# Tuning a minibinder against a nucleotidyltransferase domain

The target was a nucleotidyltransferase domain-containing protein from Gammaproteobacteria.

Target sequence: MNIINQCISFAQNDPDIAVLWLYGSQAKGTASAHSDYDFAIAFSVFKKDPWQQRLRPELLAEKWAEQLGVPSQKISIVDINQIPLPLAFSIISSGKVVLSKNTMRLIKEEQRISSMWEIDYQYHRRHYG

Starting binder: HLSKKERMLITLNSMFVDTTADFIRKLEHPEDAGGLTPAELTEKFPVREASYLEMKATLEAIR

Backbone model:
């Protein structure tokens, strides 16, 4: 069973995960045998403990890597709400939604990121021509 | 070159230093404590420290 399908299964069975994206070389079809698996997640709930909120994507990646029997660096997970806007826009534009358990949340994240990107583009165009 | 474990530990420790500094500032400046008394602040910090220590132990157990 390939790693992507196993990770989709992990996400399907994890109530804390609302949406899963695949991005990077695996999503672009340019991956080699040595390429990492880059995922982004919309988590279902906010964590009030600041270190839990900040570190849960990294901890989840360690858990998935252990379940898969692969080196820790093979799996990368980011929280769609905690990454810089350029990366977030790249994920929704060039990445793939591989699981959506909450389509309303998916639509809201796409709208938020697109709107923020349009504001940044309008500011940039106004200042540079 | 830092491992994933080392980066997570550095992040955690930086956040705890910031949390500790904020706690001390609120004890020294009660007007900035959002209505919390020094006694309430003193009760809240051990809970925060316990959560930090639990997370630190979790990260240290990663291979």
């Amino acid at each position: 069973m390939n790693i992507i399908n196993q990770c989709i299964s992990f996400a399907q069975n994890d109530p804390d995960i609302a949406v899963l994206w695949l991005y990077g070389s695996q999503a672009k079809g340019t991956a080699s045998a040595h390429s990492d698996y880059d995922f982004a997640i919309a988590f279902s709930v906010f964590k009030k403990d600041p270190w839990q909120q900040r570190l849960r994507p990294e901890l989840l990646a360690e858990k998935w890597a252990e379940q898969l029997g692969v080196p820790s660096q093979k799996i990368s997970i980011v929280d769609i709400n905690q990454i810089p806007l350029p990366l977030a826009f790249s994920i929704i534009s060039s990445g793939k939604v591989v699981l959506s358990k909450n389509t309303m949340r998916l639509i809201k994240e796409e709208q938020r990121i697109s709107s923020m990107w349009e504001i940044d583009y309008q500011y940039h165009r106004r200042h540079y021509g | 070159h830092l491992s994933k474990k080392e980066r997570m530990l550095i992040t955690l420790n930086s956040m705890f230093v910031d949390t500790t500094a904020d706690f001390i500032r609120k004890l020294e400046h009660p007007e900035d404590a959002g209505g919390l008394t020094p006694a309430e602040l003193t009760e809240k910090f051990p809970v925060r420290e316990a959560s930090y220590l639990e997370m630190k132990a979790t990260l240290e157990a990663i291979r």

All structures and binding outcomes here were computed, not measured.

## 1. Threonine 19 to valine

Engineered into the starting binder, the threonine 19 to valine mutation sharply loosened predicted binding. Thr19, in the binder's first helix, had rested against the target's Trp51. Valine is similar in size, with a methyl in place of the hydroxyl, yet the variant could not be placed reliably on the target. The contacts did not explain why, and threonine stayed.

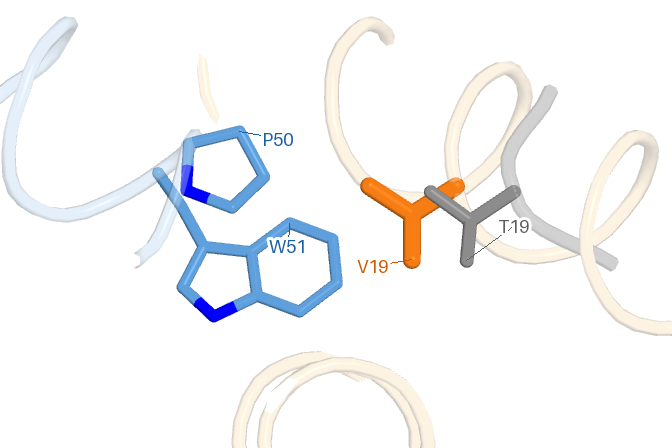
Threonine 19 (gray) to valine (orange), overlaid on the parent's pose, with target Pro50 and Trp51 in blue. These views use one predicted model apiece and draw its polar contacts as dashes; only those that persist from model to model count as bonds in the text.

## 2. Lysine 4 to arginine

Predicted binding improved after lysine 4 was mutated to arginine. Lys4, in the first helix, had touched target Gln73 and hydrogen-bonded to the backbone of Ser72 and Ile75. Arginine gave up Gln73 but kept those backbone bonds. It added another hydrogen bond to target Ser72, lay against Glu58 and Glu62, and formed a salt bridge with Glu62. Binder Met8 also gained contact with target Leu59.

Arginine's broad, positively charged guanidinium group probably helped by serving several polar partners at once. Arg4 joined the parent sequence.

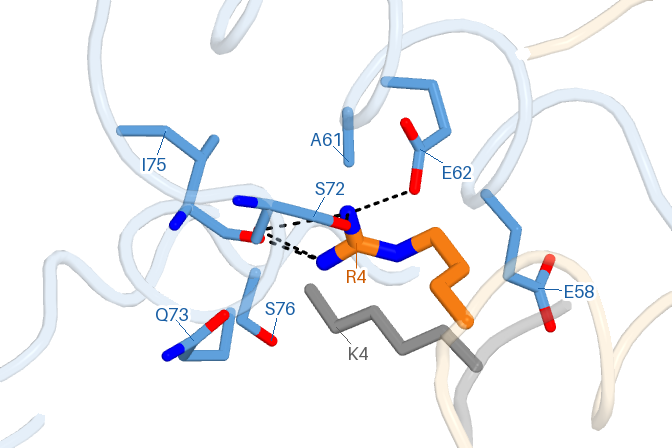
Lysine 4 to arginine, with target residues including Glu58, Glu62, Ser72 and Ile75.

## 3. Serine 51 to glycine

For serine 51 to glycine, the model expected binding to rise. Ser51, in the binder's second helix, had hydrogen-bonded to target Asp49 and Trp51, which glycine only grazed. Binder Arg48 now made a backbone hydrogen bond to target Trp51 and sat against Pro50, while binder Met15 lost its contact with that proline.

Removing the side chain may have let the tryptophan settle against the binder's backbone, trading one hydrogen-bond partner for another. Gly51 was carried forward.

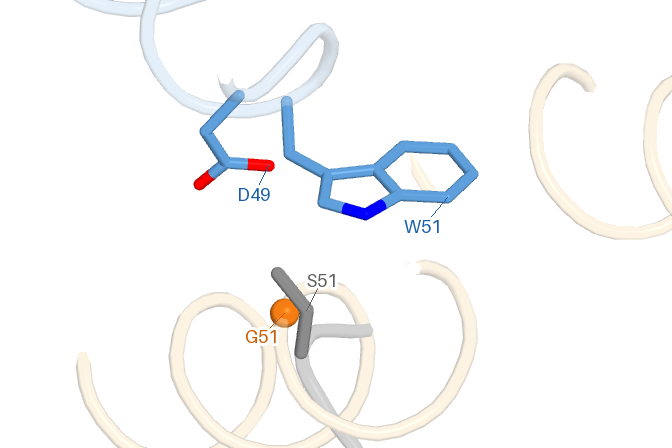
Serine 51 to glycine, beside target Asp49 and Trp51.

## 4. Leucine 12 to glutamine

Introduced into the parent sequence, leucine 12 to glutamine greatly weakened modelled binding. Leu12, in the first helix, had nestled against target Trp51 and Leu55, and the variant had no convincing bound arrangement. A polar amide was probably costly to bury against those hydrophobic side chains. Leucine was retained.

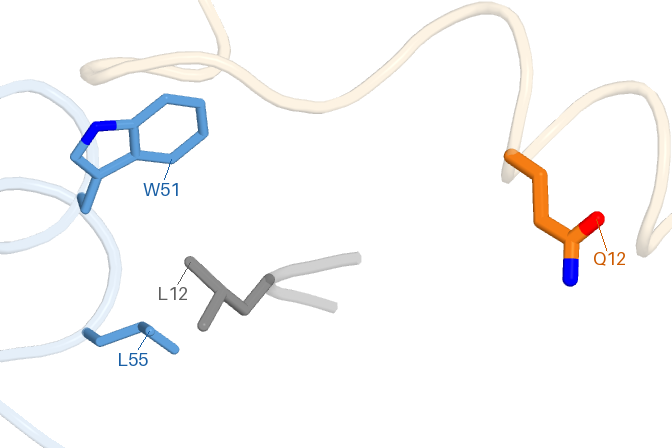
Leucine 12 to glutamine, overlaid on the parent's pose, with target Trp51 and Leu55.

## 5. Arginine 48 to leucine

Computed binding improved after arginine 48 became leucine. Both residues, in the second helix, leaned on target Pro50 and made a backbone hydrogen bond to Trp51, so the contacts alone did not explain the gain. A compact hydrophobic side chain may simply have suited the proline ring better than a long, charged one. Leu48 entered the parent sequence alongside Arg4 and Gly51.

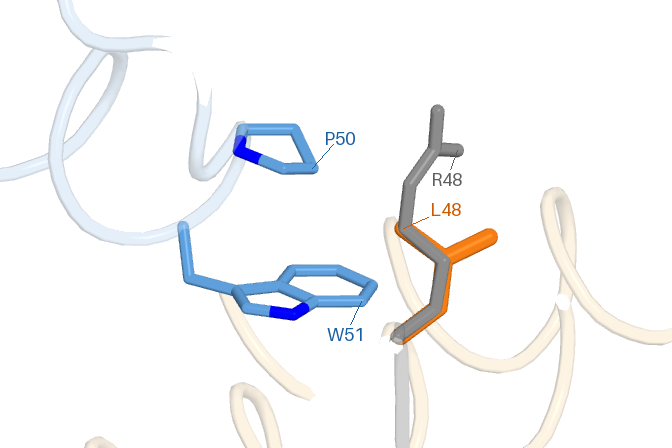
Arginine 48 to leucine, next to target Pro50 and Trp51.

## 6. Tyrosine 52 to isoleucine

For tyrosine 52 to isoleucine, binding was expected to fall steeply. This second-helix position still touched target Trp51, but binder Leu48 lost both its contact with target Pro50 and its backbone bond to Trp51. A new salt bridge between binder Arg7 and target Glu58 did not make up the difference. The flat aromatic ring may have held this region in a way that branched isoleucine could not. Tyrosine stayed.

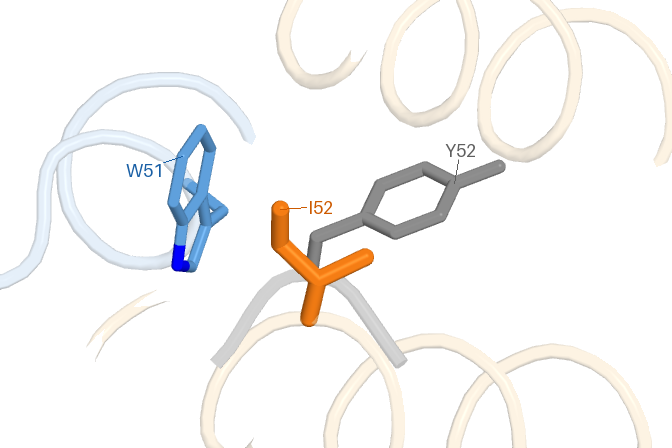
Tyrosine 52 to isoleucine, with target Trp51.

## 7. Threonine 19 to valine

Engineered into the updated parent sequence, threonine 19 to valine roughly preserved predicted binding. Valine met target Trp51 just as threonine had, and was not adopted.

The same mutation had been very damaging in the starting binder. The three intervening mutations may together have made the interface more tolerant, a reminder that a substitution's effect depends on the sequence around it.

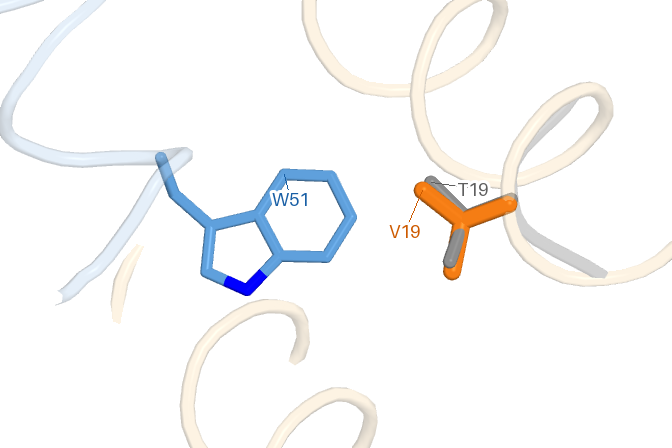
Threonine 19 to valine, beside target Trp51.

## 8. Leucine 59 to isoleucine

Modelled binding remained comparable after leucine 59 was changed to isoleucine. The binder's Leu59, late in the second helix, had rested on the target's own Leu59, whereas isoleucine only brushed target Leu55. That suggested the original contact was not essential. The parent sequence was left unchanged.

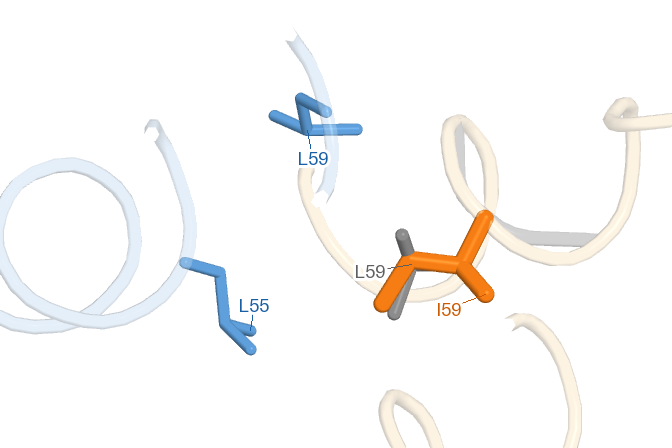
Binder leucine 59 to isoleucine, with target Leu55 and Leu59.

## 9. Methionine 8 to arginine

For methionine 8 to arginine, the model expected a large drop in binding. Met8, in the first helix, had lain across target Leu55, Glu58 and Leu59, and with arginine no dependable complex emerged. Although glutamates were nearby, placing a charge against two leucines probably cost more than a salt bridge could repay. Methionine was kept.

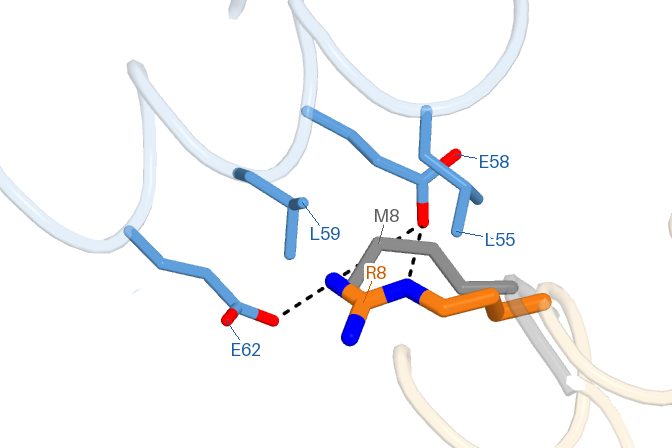
Methionine 8 to arginine, overlaid on the parent's pose, with target Leu55, Glu58, Leu59 and Glu62.

## 10. Threonine 42 to isoleucine

Built into the parent sequence, threonine 42 to isoleucine left predicted binding about the same. Neither residue at this second-helix position made a lasting contact with the target, so the added hydrophobic surface presumably had nothing to engage. The mutation was set aside.

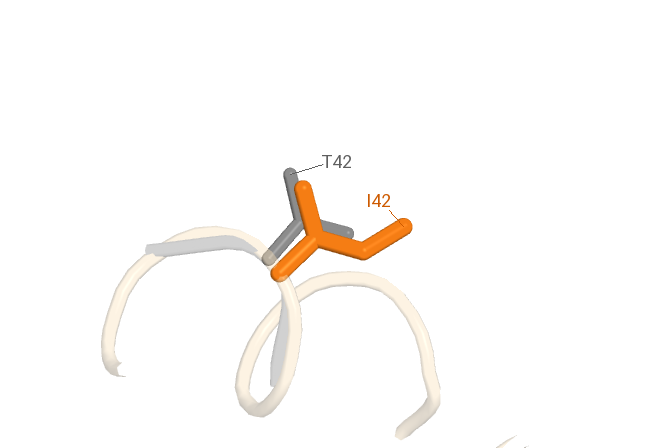
Threonine 42 to isoleucine, with no target residue near enough to draw.

## 11. Threonine 58 to valine

Computed binding stayed similar after threonine 58 became valine. Both side chains merely skimmed target Leu59 from the second helix, and swapping a hydroxyl for a methyl brought no firmer contact. The parent sequence kept threonine.

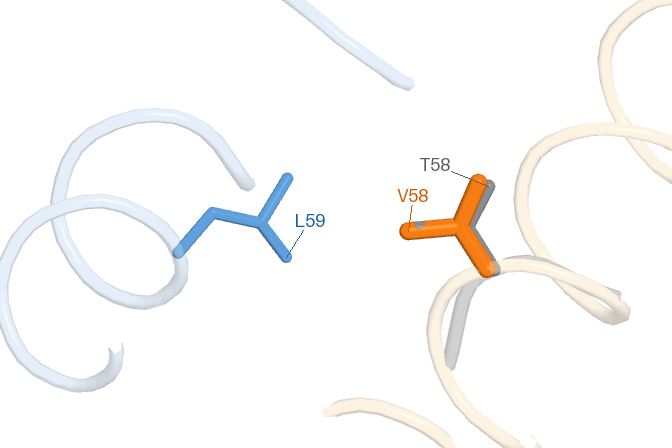
Threonine 58 to valine, near target Leu59.

## 12. Leucine 12 to valine

For leucine 12 to valine, the model expected binding to fall. Valine still reached target Trp51 and Leu55, but binder Thr19 lost contact with that tryptophan, and binder Leu59 parted from target Leu59. The shorter side chain may have shifted how the helices sat.

The penalty was milder than with glutamine, suggesting that this position needed hydrophobic character first and leucine's reach as well. Leucine stayed.

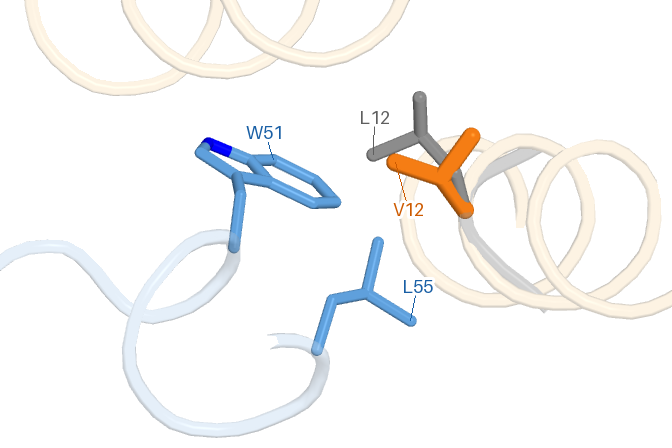
Leucine 12 to valine, with target Trp51 and Leu55.

## 13. Tyrosine 52 to proline

Placed in the parent sequence, tyrosine 52 to proline severely loosened predicted binding. The aromatic ring that had met target Trp51 was gone, and the model could not dock the variant with confidence. Proline also lacks the backbone amide hydrogen used in helical bonding, so it may have distorted the second helix. The mutation was discarded.

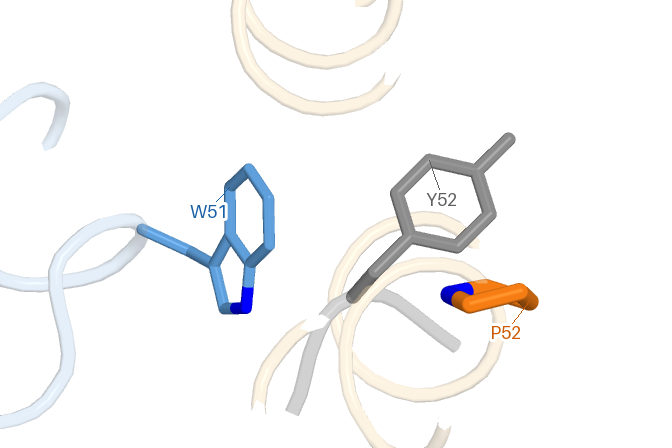
Tyrosine 52 to proline, overlaid on the parent's pose, with target Trp51.

## 14. Methionine 55 to leucine

Modelled binding deteriorated sharply after methionine 55 was mutated to leucine. From the second helix, Met55 had spanned target Trp51, Gln52, Leu55 and Leu59. Its replacement reached only Trp51 and Gln52, and binder Leu48 lost its hold on target Pro50 and Trp51. Both residues are hydrophobic, so methionine's longer, flexible, unbranched shape probably made the difference. Met55 was retained.

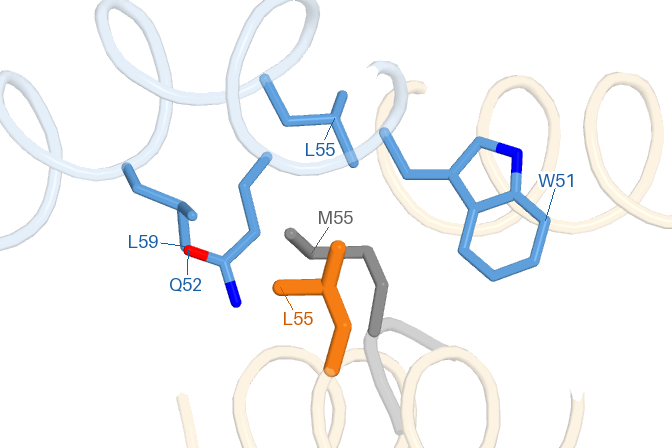
Binder methionine 55 to leucine, with target Trp51, Gln52, Leu55 and Leu59.

## 15. Tyrosine 52 to arginine

For tyrosine 52 to arginine, binding was predicted to drop heavily. Tyrosine had sat against target Trp51, while the variant found no well-defined position on the target. Arginine can stack on tryptophan, but here a flexible, charged side chain was apparently no substitute for the ring. Tyrosine again stayed.

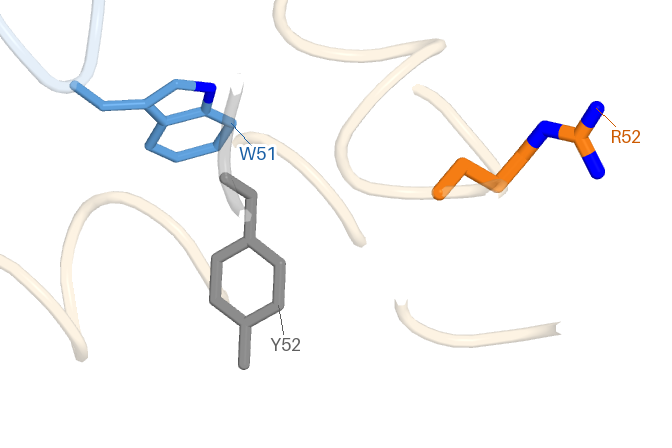
Tyrosine 52 to arginine, overlaid on the parent's pose, with target Trp51.

## 16. Phenylalanine 16 to tyrosine

Engineered into the parent sequence, phenylalanine 16 to tyrosine largely preserved computed binding. Either ring met target Trp51 from the first helix, and the extra hydroxyl seemed neither to help nor to interfere. Phenylalanine was kept.

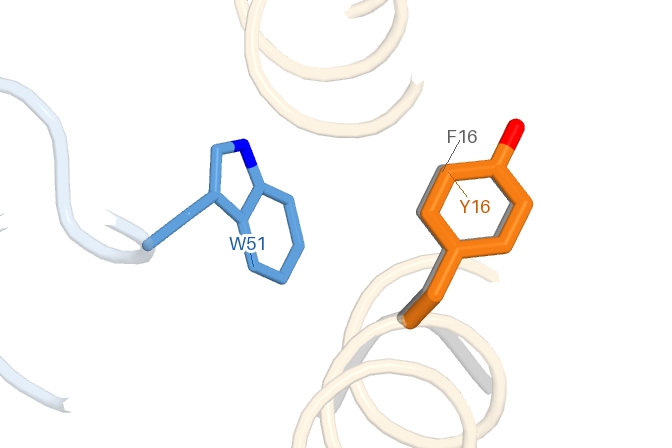
Phenylalanine 16 to tyrosine, beside target Trp51.

## 17. Methionine 15 to phenylalanine

Predicted binding deteriorated greatly after methionine 15 became phenylalanine. Met15, in the first helix, had lain against target Trp51 and Arg54. Phenylalanine kept both and added Pro50, but binder Arg4 lost contact with target Glu58. The rigid ring may have nudged the helix out of place, though the contacts did not fully explain so large a loss. Methionine stayed.

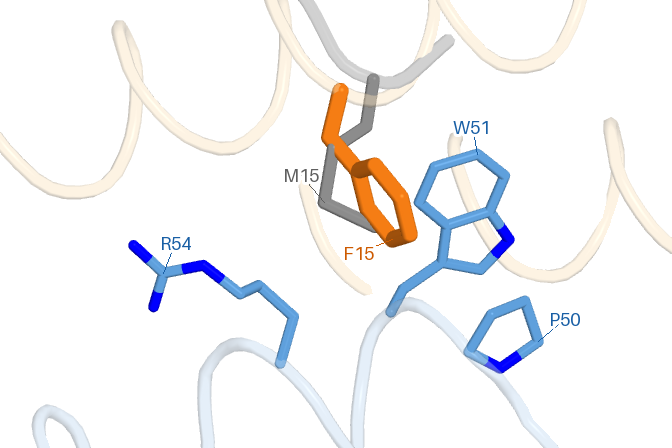
Methionine 15 to phenylalanine, with target Pro50, Trp51 and Arg54.

## The final design

The best design combined lysine 4 to arginine, serine 51 to glycine and arginine 48 to leucine. It was predicted to bind far better than the starting binder, with a confidently modelled interface.

Final sequence: HLSRKERMLITLNSMFVDTTADFIRKLEHPEDAGGLTPAELTEKFPVLEAGYLEMKATLEAIR

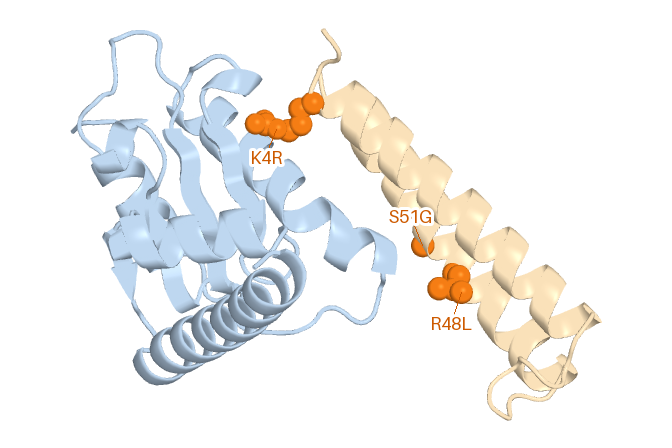
The final complex, with the target in pale blue, the binder in pale orange and the mutated side chains as orange spheres.

## What this target wants from a binder

The predictions favored a closely fitted, mostly hydrophobic surface around target Trp51 and Leu55. On the binder, that meant flexible methionines at 8, 15 and 55, leucine at 12, tyrosine at 52 and either phenylalanine or tyrosine at 16. Binder Gly51 and Leu48 were preferred beside target Pro50 and Trp51. For the polar patch formed by target Glu62, Ser72 and the Ile75 backbone, arginine was favored at binder position 4.

The predictions argued against a charge at binder position 8, a polar or shorter residue at 12, a bulky ring at 15, loss of the ring at 52, and even the conservative swap to leucine at 55. Positions 42, 58 and 59 tolerated the mutations tried without benefiting, while position 19 accepted valine only in the improved parent sequence.